Mutating an antibody Fv against a Pedobacter YwqK family antitoxin

The target is a Pedobacter protein from the YwqK family of toxin-antitoxin system antitoxins, possibly just one domain of it.

Target sequence: MKREVSVLLCVLMLASCKPVELKQIDLMKRRVAIQRETTTVRAELQDEGMLILPKMENTYYWFEKGTINSSQGAYSGKVLHGQFRVYDRTTKQVLESGKFRKGLKNGRWLLWNSTGLLKRREIYNDGNLAGMTINYDSLGKPADTLKYKNGVLVIKKLSAVDTSGFISKVKRFFKGKNK

The site spans a strand surface bearing the basic residues R85, K99, R108 and R121 alongside L110 and W112, plus the loops around Q93, N113 to L117, and L139 to K141. The binder was an antibody Fv, with its heavy chain (HC) mainly on the loops and its light chain (LC) on the strands.

Starting design: VH: QVQLQESGAELVRPGASVKLSCKASGYTYTAYYSNWVKQRPGQGLEWIGNINSLSGYTNYNQKFKDKATLTVDKSSNTAYIQLSSPTSEDSAVYYCTRQHYHVVYWGQGTTLTVSA VL: DIQLTQSPALMSASPGEKVTMTCSASSSVIDIYWYQQKPRSSPKPWIYLDDDLASGVPARFSGSGSGTSYSLTISSMEAEDAATYYCQQLLDPPSTFGGGTKLELK

Predicted complex (target, then binder):
Amino acid sequence: MKREVSVLLCVLMLASCKPVELKQIDLMKRRVAIQRETTTVRAELQDEGMLILPKMENTYYWFEKGTINSSQGAYSGKVLHGQFRVYDRTTKQVLESGKFRKGLKNGRWLLWNSTGLLKRREIYNDGNLAGMTINYDSLGKPADTLKYKNGVLVIKKLSAVDTSGFISKVKRFFKGKNK
Amino acid sequence: QVQLQESGAELVRPGASVKLSCKASGYTYTAYYSNWVKQRPGQGLEWIGNINSLSGYTNYNQKFKDKATLTVDKSSNTAYIQLSSPTSEDSAVYYCTRQHYHVVYWGQGTTLTVSA
Amino acid sequence: DIQLTQSPALMSASPGEKVTMTCSASSSVIDIYWYQQKPRSSPKPWIYLDDDLASGVPARFSGSGSGTSYSLTISSMEAEDAATYYCQQLLDPPSTFGGGTKLELK
């Protein structure tokens, strides 16, 4: 049903054609693959009969009619449960990896930048940021660290090791000459 | 597909510093993490450390922080490990690995023998 | 440092038998990698990111786990599967390996 609408959107948006193709490669599992313009999303869905009683404070992720949706305090269709990965459509390299537990992000979440180095690393406990989030700069060096407790930011630390790369050395050199 | 070629087997005297190399070829990337792994005969794998190819940022296993120095030469696409003051405990096969996104490539290993 | 404990250290299995080995972490880890190593050979990537089979790995292999408990399963043992298997947590430096599980053909 929703497949036809997705194909139509592709034709109308030349700069960002977004064909959505649903593949359910499954053995009795709930696995879907969603083809997008530059990425492929692979996700696992809840088992049949899994009961999830939503809480108003939680953001749930769920699959319906060929799309992955998010909403606070409620959901429609089937929630995500298990592996979640975003791949580059051309290179097949993973750009994002994480897991869902009953519709909620849970455990470690990794994002890679386009050069193949880590961009960000998060930790979730049933939908809430917990523990240490690390943001990396464009060269893949740790730039800041954010500590969360129950979804609330409690500490922000910039990398103790200042940028010592080529750019920083060049800047210090030019700064000295302006004296 | 990245191919990692490690330097040949080395026989060194105790205390003589040694530098092992790992050159990548084939389809290559400029941004990666280069890792080094030690395996003594009949024993398991020990991670020595890594180095970020762009920034030079390093992480070391505490056991090796005073033993090993990791460097990268970007122009030759080669990673190095230098072992200081080797002893018989440093006799092992040394593997280089390269990590790009989630994928890891392994070299064939370099055997280091530190003579008595 | 996160310590990885593999169990059992040594096991054997007959052809066709289901094999399961475990990797336990001293604290929660991001993801576990698995490697197969045969005598006189370098380790070979076997499973990435807990459950993503490396290229060329037979479909009878699978990985699972989260938090501190991970496993590698062979649905039906074959003679070529006899090897030592290592787990690694790679993405949270300092990286660590498990001690290995040697799988022998019975």

Numbering runs sequentially along each chain and follows no antibody scheme. Residues without HC or LC belong to the target. All structures and binding changes here were predicted by computer, not measured. Each design was built on and compared with the best so far, the incumbent.

1. HC N52F was flagged for a predicted loss of affinity. The asparagine in CDR-H2 had hydrogen bonded to the backbone of L139 and G140, whereas phenylalanine only rested against G140. Nearby, HC L54 lost its packing on L117. A ring cannot replace an amide's hydrogen bonds, which probably mattered against this exposed backbone.

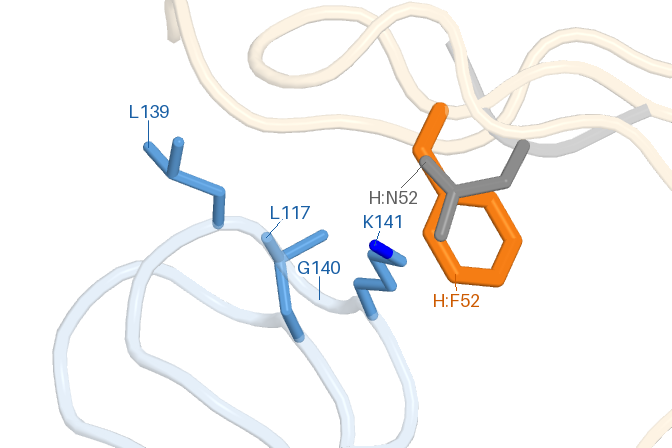
HC N52F near target L117, L139, G140 and K141, with the old side chain gray, the new one orange and target residues blue. These views use one predicted model apiece and draw its polar contacts as dashes; the text goes by what most predictions agree on, which may be fewer bonds.

2. The HC L54Y, HC Y101Q variant was dropped, with far weaker predicted binding. HC L54 had lain against L117 and L139. HC Y101, in CDR-H3, had packed on Q93, W112, T115 and G116 and hydrogen bonded to the backbone of N113, S114 and G116. The variant could not be placed reliably on the target, so there were no new contacts to read, and neither mutation could be blamed alone.

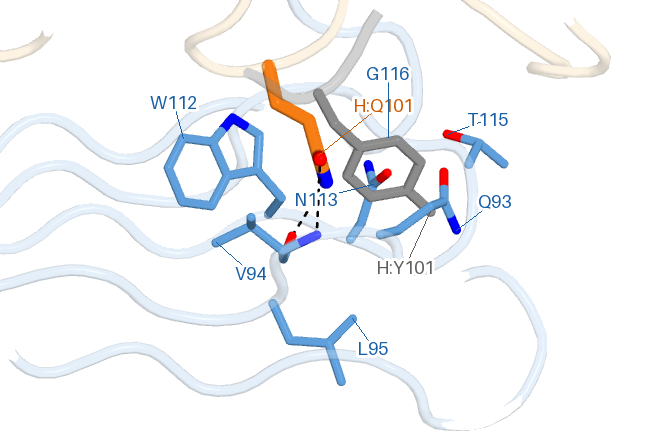
HC Y101Q with target Q93, V94, L95, W112, N113, T115 and G116.

3. Carrying HC Y32L, the binder was predicted to hold the target far more weakly than the incumbent. Both tyrosine and leucine only grazed L117 from this CDR-H1 position. The losses were among the neighbors: HC Y33 and HC N52 gave up hydrogen bonds to the backbone of L118 and G140, respectively, and HC L54 came off L117. The tyrosine may have been bracing the binder's own loops.

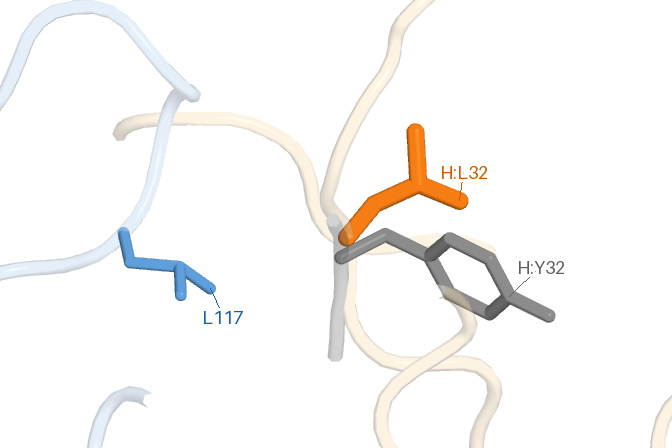
HC Y32L beside target L117.

4. The predicted effect of HC A31G on binding was positive. Alanine had packed on T115 and L117, while glycine just brushed T115, G116 and L117. HC L54 picked up packing on T115 as HC Y101 lost it. Removing the methyl may have let CDR-H1 settle more comfortably against the loop, though the contacts offered no clear explanation. This became the incumbent.

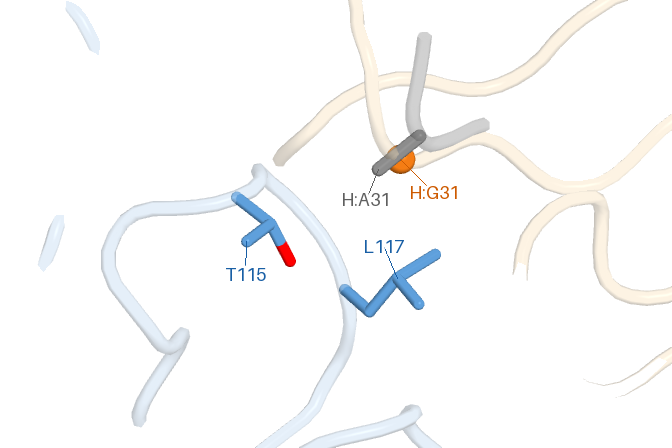
HC A31G with target T115 and L117.

5. With HC Y57V and LC L49Y, the Fv was expected to bind far less tightly. HC Y57 had packed on K141 and P142, but valine found no lasting contact. LC L49, in CDR-L2, had packed on R85 and W112 and hydrogen bonded to R85 through its backbone; tyrosine kept only the R85 packing. The binder shifted, gaining a salt bridge from LC D51 to R31 and losing the HC Y33 bond to L118. The larger ring may have fitted poorly, but the mutations were not tested separately.

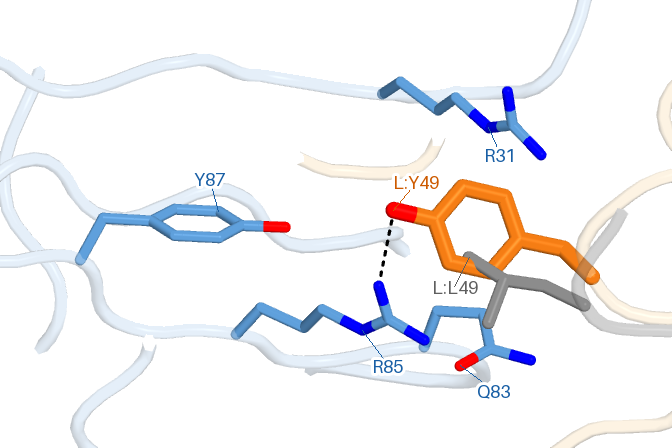
LC L49Y with target R31, Q83, R85 and Y87, the old binder overlaid on the new pose.

6. Together, HC Y101L, LC L49D and LC D92Y appeared to impair predicted binding severely. They removed the ring against W112 and G116, the leucine on R85 and W112, and the CDR-L3 carboxylate paired with R121. No trustworthy pose emerged, so the share of each was unknown.

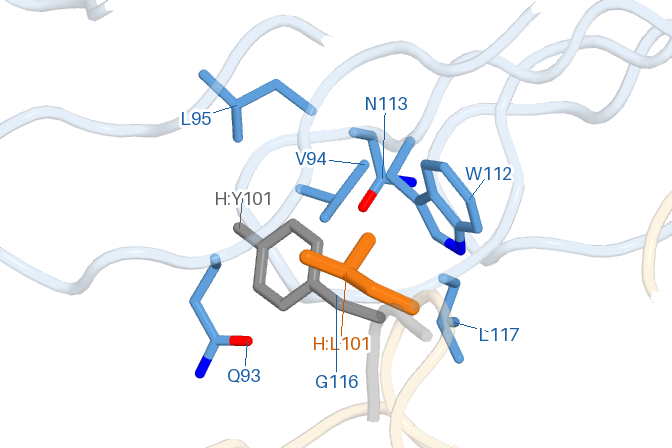
HC Y101L overlaid on the earlier design's pose, with target Q93, V94, L95, W112, N113, G116 and L117.

7. HC R32 in place of tyrosine (HC Y32R) was flagged for a large predicted affinity loss. Arginine also made only glancing contact with L117, and the pose moved. The same contacts from HC Y33, HC N52 and HC L54 disappeared as in design 3. Matching damage from a hydrophobic and a charged replacement strengthened the inference that the tyrosine had a structural role.

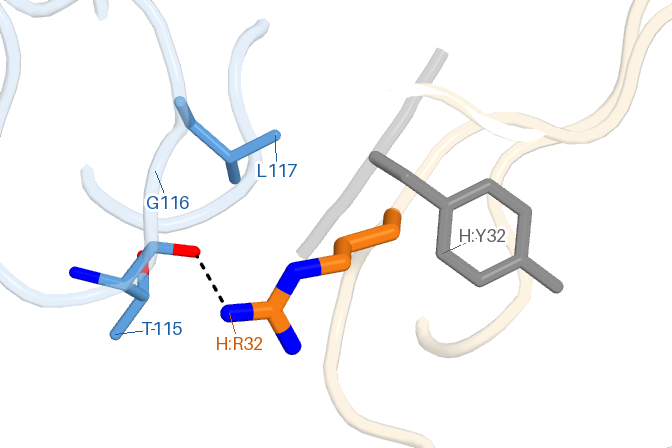
HC Y32R near target T115, G116 and L117.

8. The HC G31I, HC H100K variant brought no predicted gain or loss. Isoleucine packed on T115 and L117, which glycine had only skimmed. Lysine hydrogen bonded to the T115 backbone and packed on G116, where histidine had hardly reached. Meanwhile HC L54 lost T115 and HC Y101 lost L95, so the changes may have canceled out. The incumbent stayed.

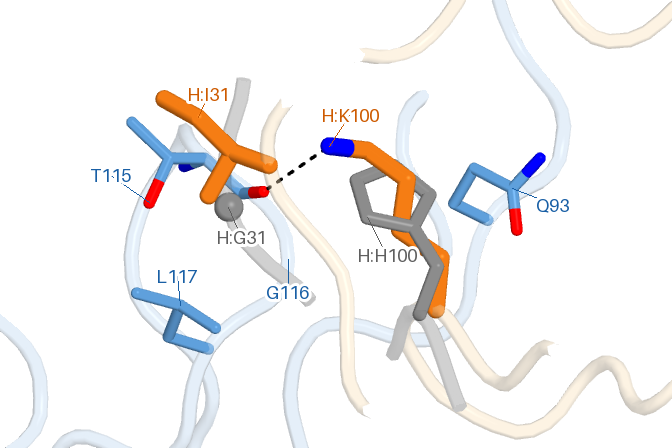
HC H100K and HC G31I with target Q93, T115, G116 and L117.

9. Carrying HC Y101F and LC D52E, the binder formed a stronger predicted interaction than the incumbent. Phenylalanine gave up the hydrogen bonds to the N113 and S114 backbone, but kept the ring packing and the main-chain bond with G116, and added packing on S114 and T115. In CDR-L2, aspartate had scarcely reached R85 and Y87; glutamate, one carbon longer, made a salt bridge with R85 and a hydrogen bond to Y87. Either mutation could have driven the gain, and both were carried forward.

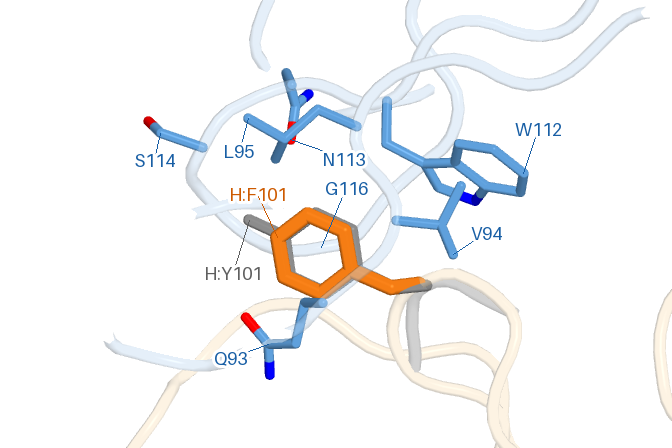
HC Y101F with target Q93, V94, L95, W112, N113, S114 and G116.

10. The combined effect of HC Y57T, HC V103K and LC V29D on predicted binding was positive. Threonine traded the packing on K141 and P142 for a faint touch on K141, and lysine just reached Q93 where valine had made no steady contact. In CDR-L1, aspartate kept valine's backbone bond to R108 and its packing on I123. LC L91 gained a backbone bond to R121, although the LC E52 salt bridge and hydrogen bonds from HC Y33 and LC D51 were lost. Extra negative charge near R108 may have helped, but the contacts did not settle it. All three mutations entered the incumbent, which also made LC L49Y the likelier culprit in design 5.

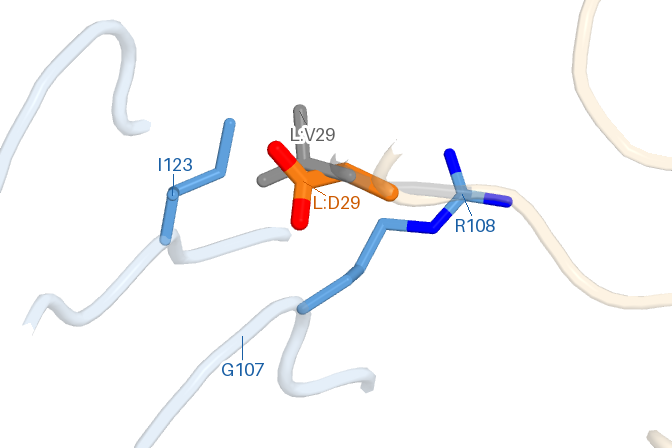
LC V29D with target G107, R108 and I123.

11. The variant with HC F101Q, LC D50W and LC E52D was predicted to bind less tightly. Glutamine stayed on Q93, W112 and G116 and bonded to the V94 backbone, but left S114 and T115. Tryptophan packed on G98, K99 and R108 in place of the salt bridge to K99, and the shorter aspartate lost Y87. The missing ring, charge pair or reach could each have contributed.

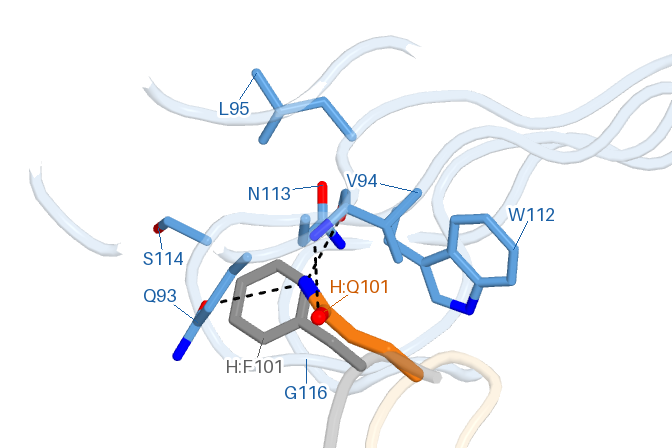
HC F101Q with target Q93, V94, L95, W112, N113, S114 and G116.

12. HC Y33L with LC I30L appeared to leave predicted binding unchanged. Leucine packed on L117 as the tyrosine had, and LC position 30 remained marginal to R108. LC D51 regained its hydrogen bond to Q83 and LC E52 its salt bridge to R85, without a net benefit. A hydrophobic side chain seemed sufficient at HC position 33, but neither mutation was kept.

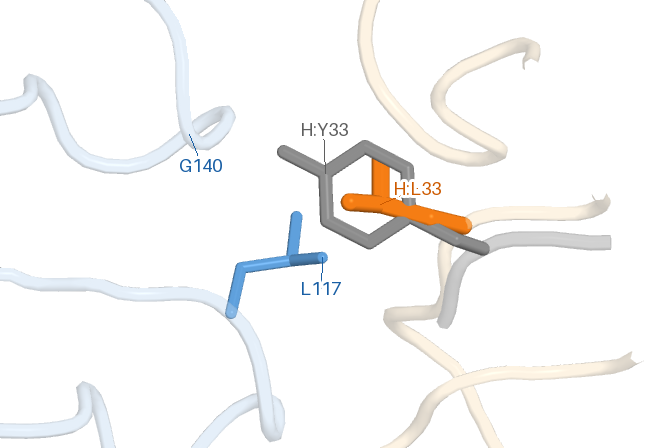
HC Y33L with target L117 and G140.

13. HC Y105W, LC E52Q and LC P93L were flagged for a predicted affinity loss. HC position 105 and LC position 93 had no steady target contact before or after. Glutamine lost the glutamate's hydrogen bond and packing on Y87, while LC D29 and LC D31 lost their backbone bond and salt bridge, respectively, to R108. The missing carboxylate was a plausible cause, though the other mutations could have altered loop shape.

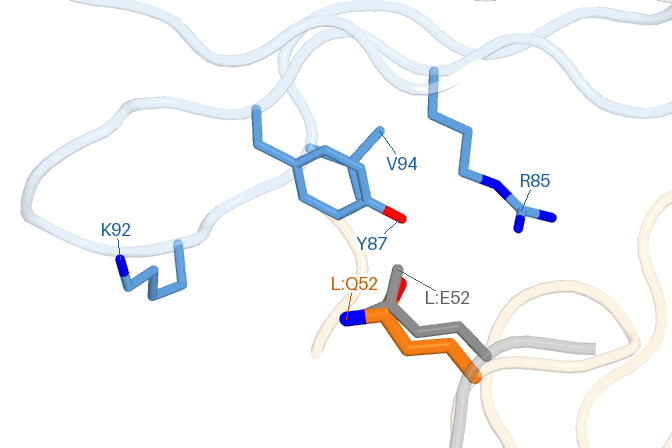
LC E52Q with target R85, Y87, K92 and V94.

14. The HC F101H variant came out level with the incumbent in predicted binding and was not kept. Histidine retained the packing on Q93, W112 and G116 and the main-chain bond with G116. It exchanged packing on S114 and T115 for a hydrogen bond to the V94 backbone, suggesting that a polar ring could serve about as well.

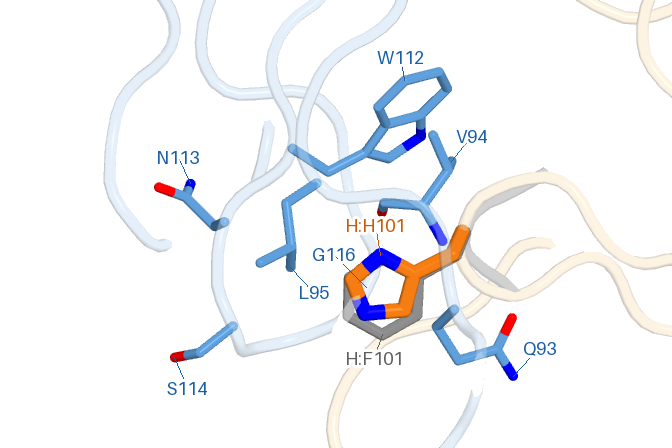
HC F101H with target Q93, V94, L95, W112, N113, S114 and G116.

15. Carrying HC G31A and HC F101H, the binder roughly matched the incumbent's predicted affinity. Alanine replaced glycine's main-chain bond to T115 with packing on T115 and L117, and HC L54 lost T115. Histidine again bonded to the V94 backbone and packed on Q93 and G116. Since HC F101H alone had been neutral, restoring alanine seemed to cost little here, so glycine's earlier advantage may have depended on its surroundings. The incumbent stayed.

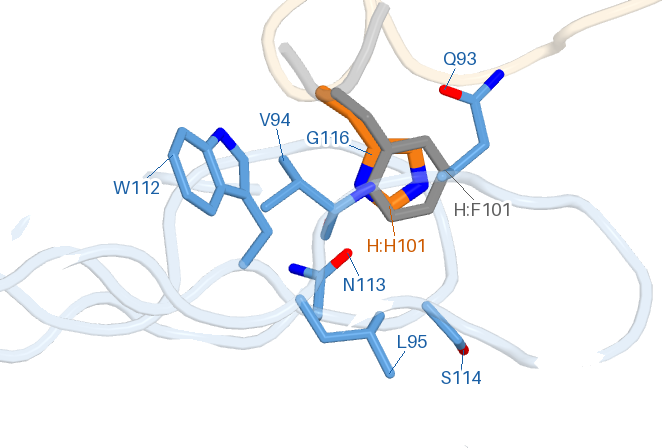
HC F101H in the double mutant, with target Q93, V94, L95, W112, N113, S114 and G116.

The best overall was design 10, with a confidently modelled interface and far stronger predicted binding than the start. It carried HC A31G, HC Y57T, HC Y101F, HC V103K, LC V29D and LC D52E.

Final design: VH: QVQLQESGAELVRPGASVKLSCKASGYTYTGYYSNWVKQRPGQGLEWIGNINSLSGTTNYNQKFKDKATLTVDKSSNTAYIQLSSPTSEDSAVYYCTRQHFHKVYWGQGTTLTVSA VL: DIQLTQSPALMSASPGEKVTMTCSASSSDIDIYWYQQKPRSSPKPWIYLDDELASGVPARFSGSGSGTSYSLTISSMEAEDAATYYCQQLLDPPSTFGGGTKLELK

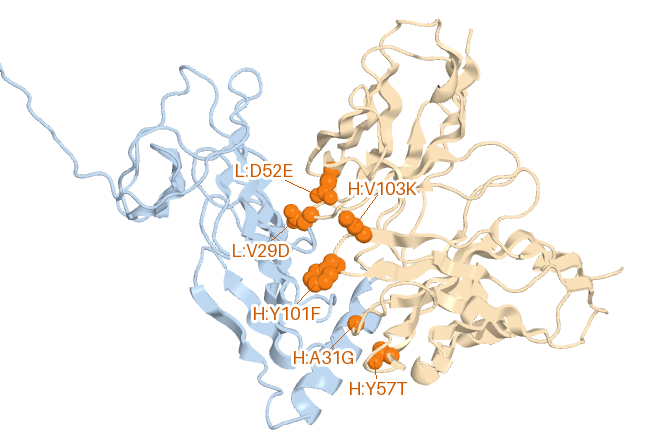
The final complex, with the target pale blue, the binder pale orange and side chains that differ from the start as orange spheres.

On the target's loops, the predictions favored a ring at HC position 101, phenylalanine or histidine, lying against Q93 and G116 near W112, with a main-chain bond to G116. They favored hydrophobic side chains at HC positions 33 and 54 over L117, and asparagine at HC position 52 to meet the L139 backbone. Glycine helped at HC position 31 but was not always needed, and HC position 57 could do without its ring.

On the basic strands, the favored designs had an acidic light chain: LC D31 and LC D92 for R108 and R121, LC D50 for K99, LC D51 for R85, and LC E52 long enough to reach Y87, with LC L49 packed on R85. The clearest things to avoid were replacing HC Y32, despite its minimal target contact, and putting phenylalanine at HC position 52. Designs that removed light-chain carboxylates, replaced LC L49 or lost the ring at HC position 101 also fared worse in prediction, though always with other mutations present.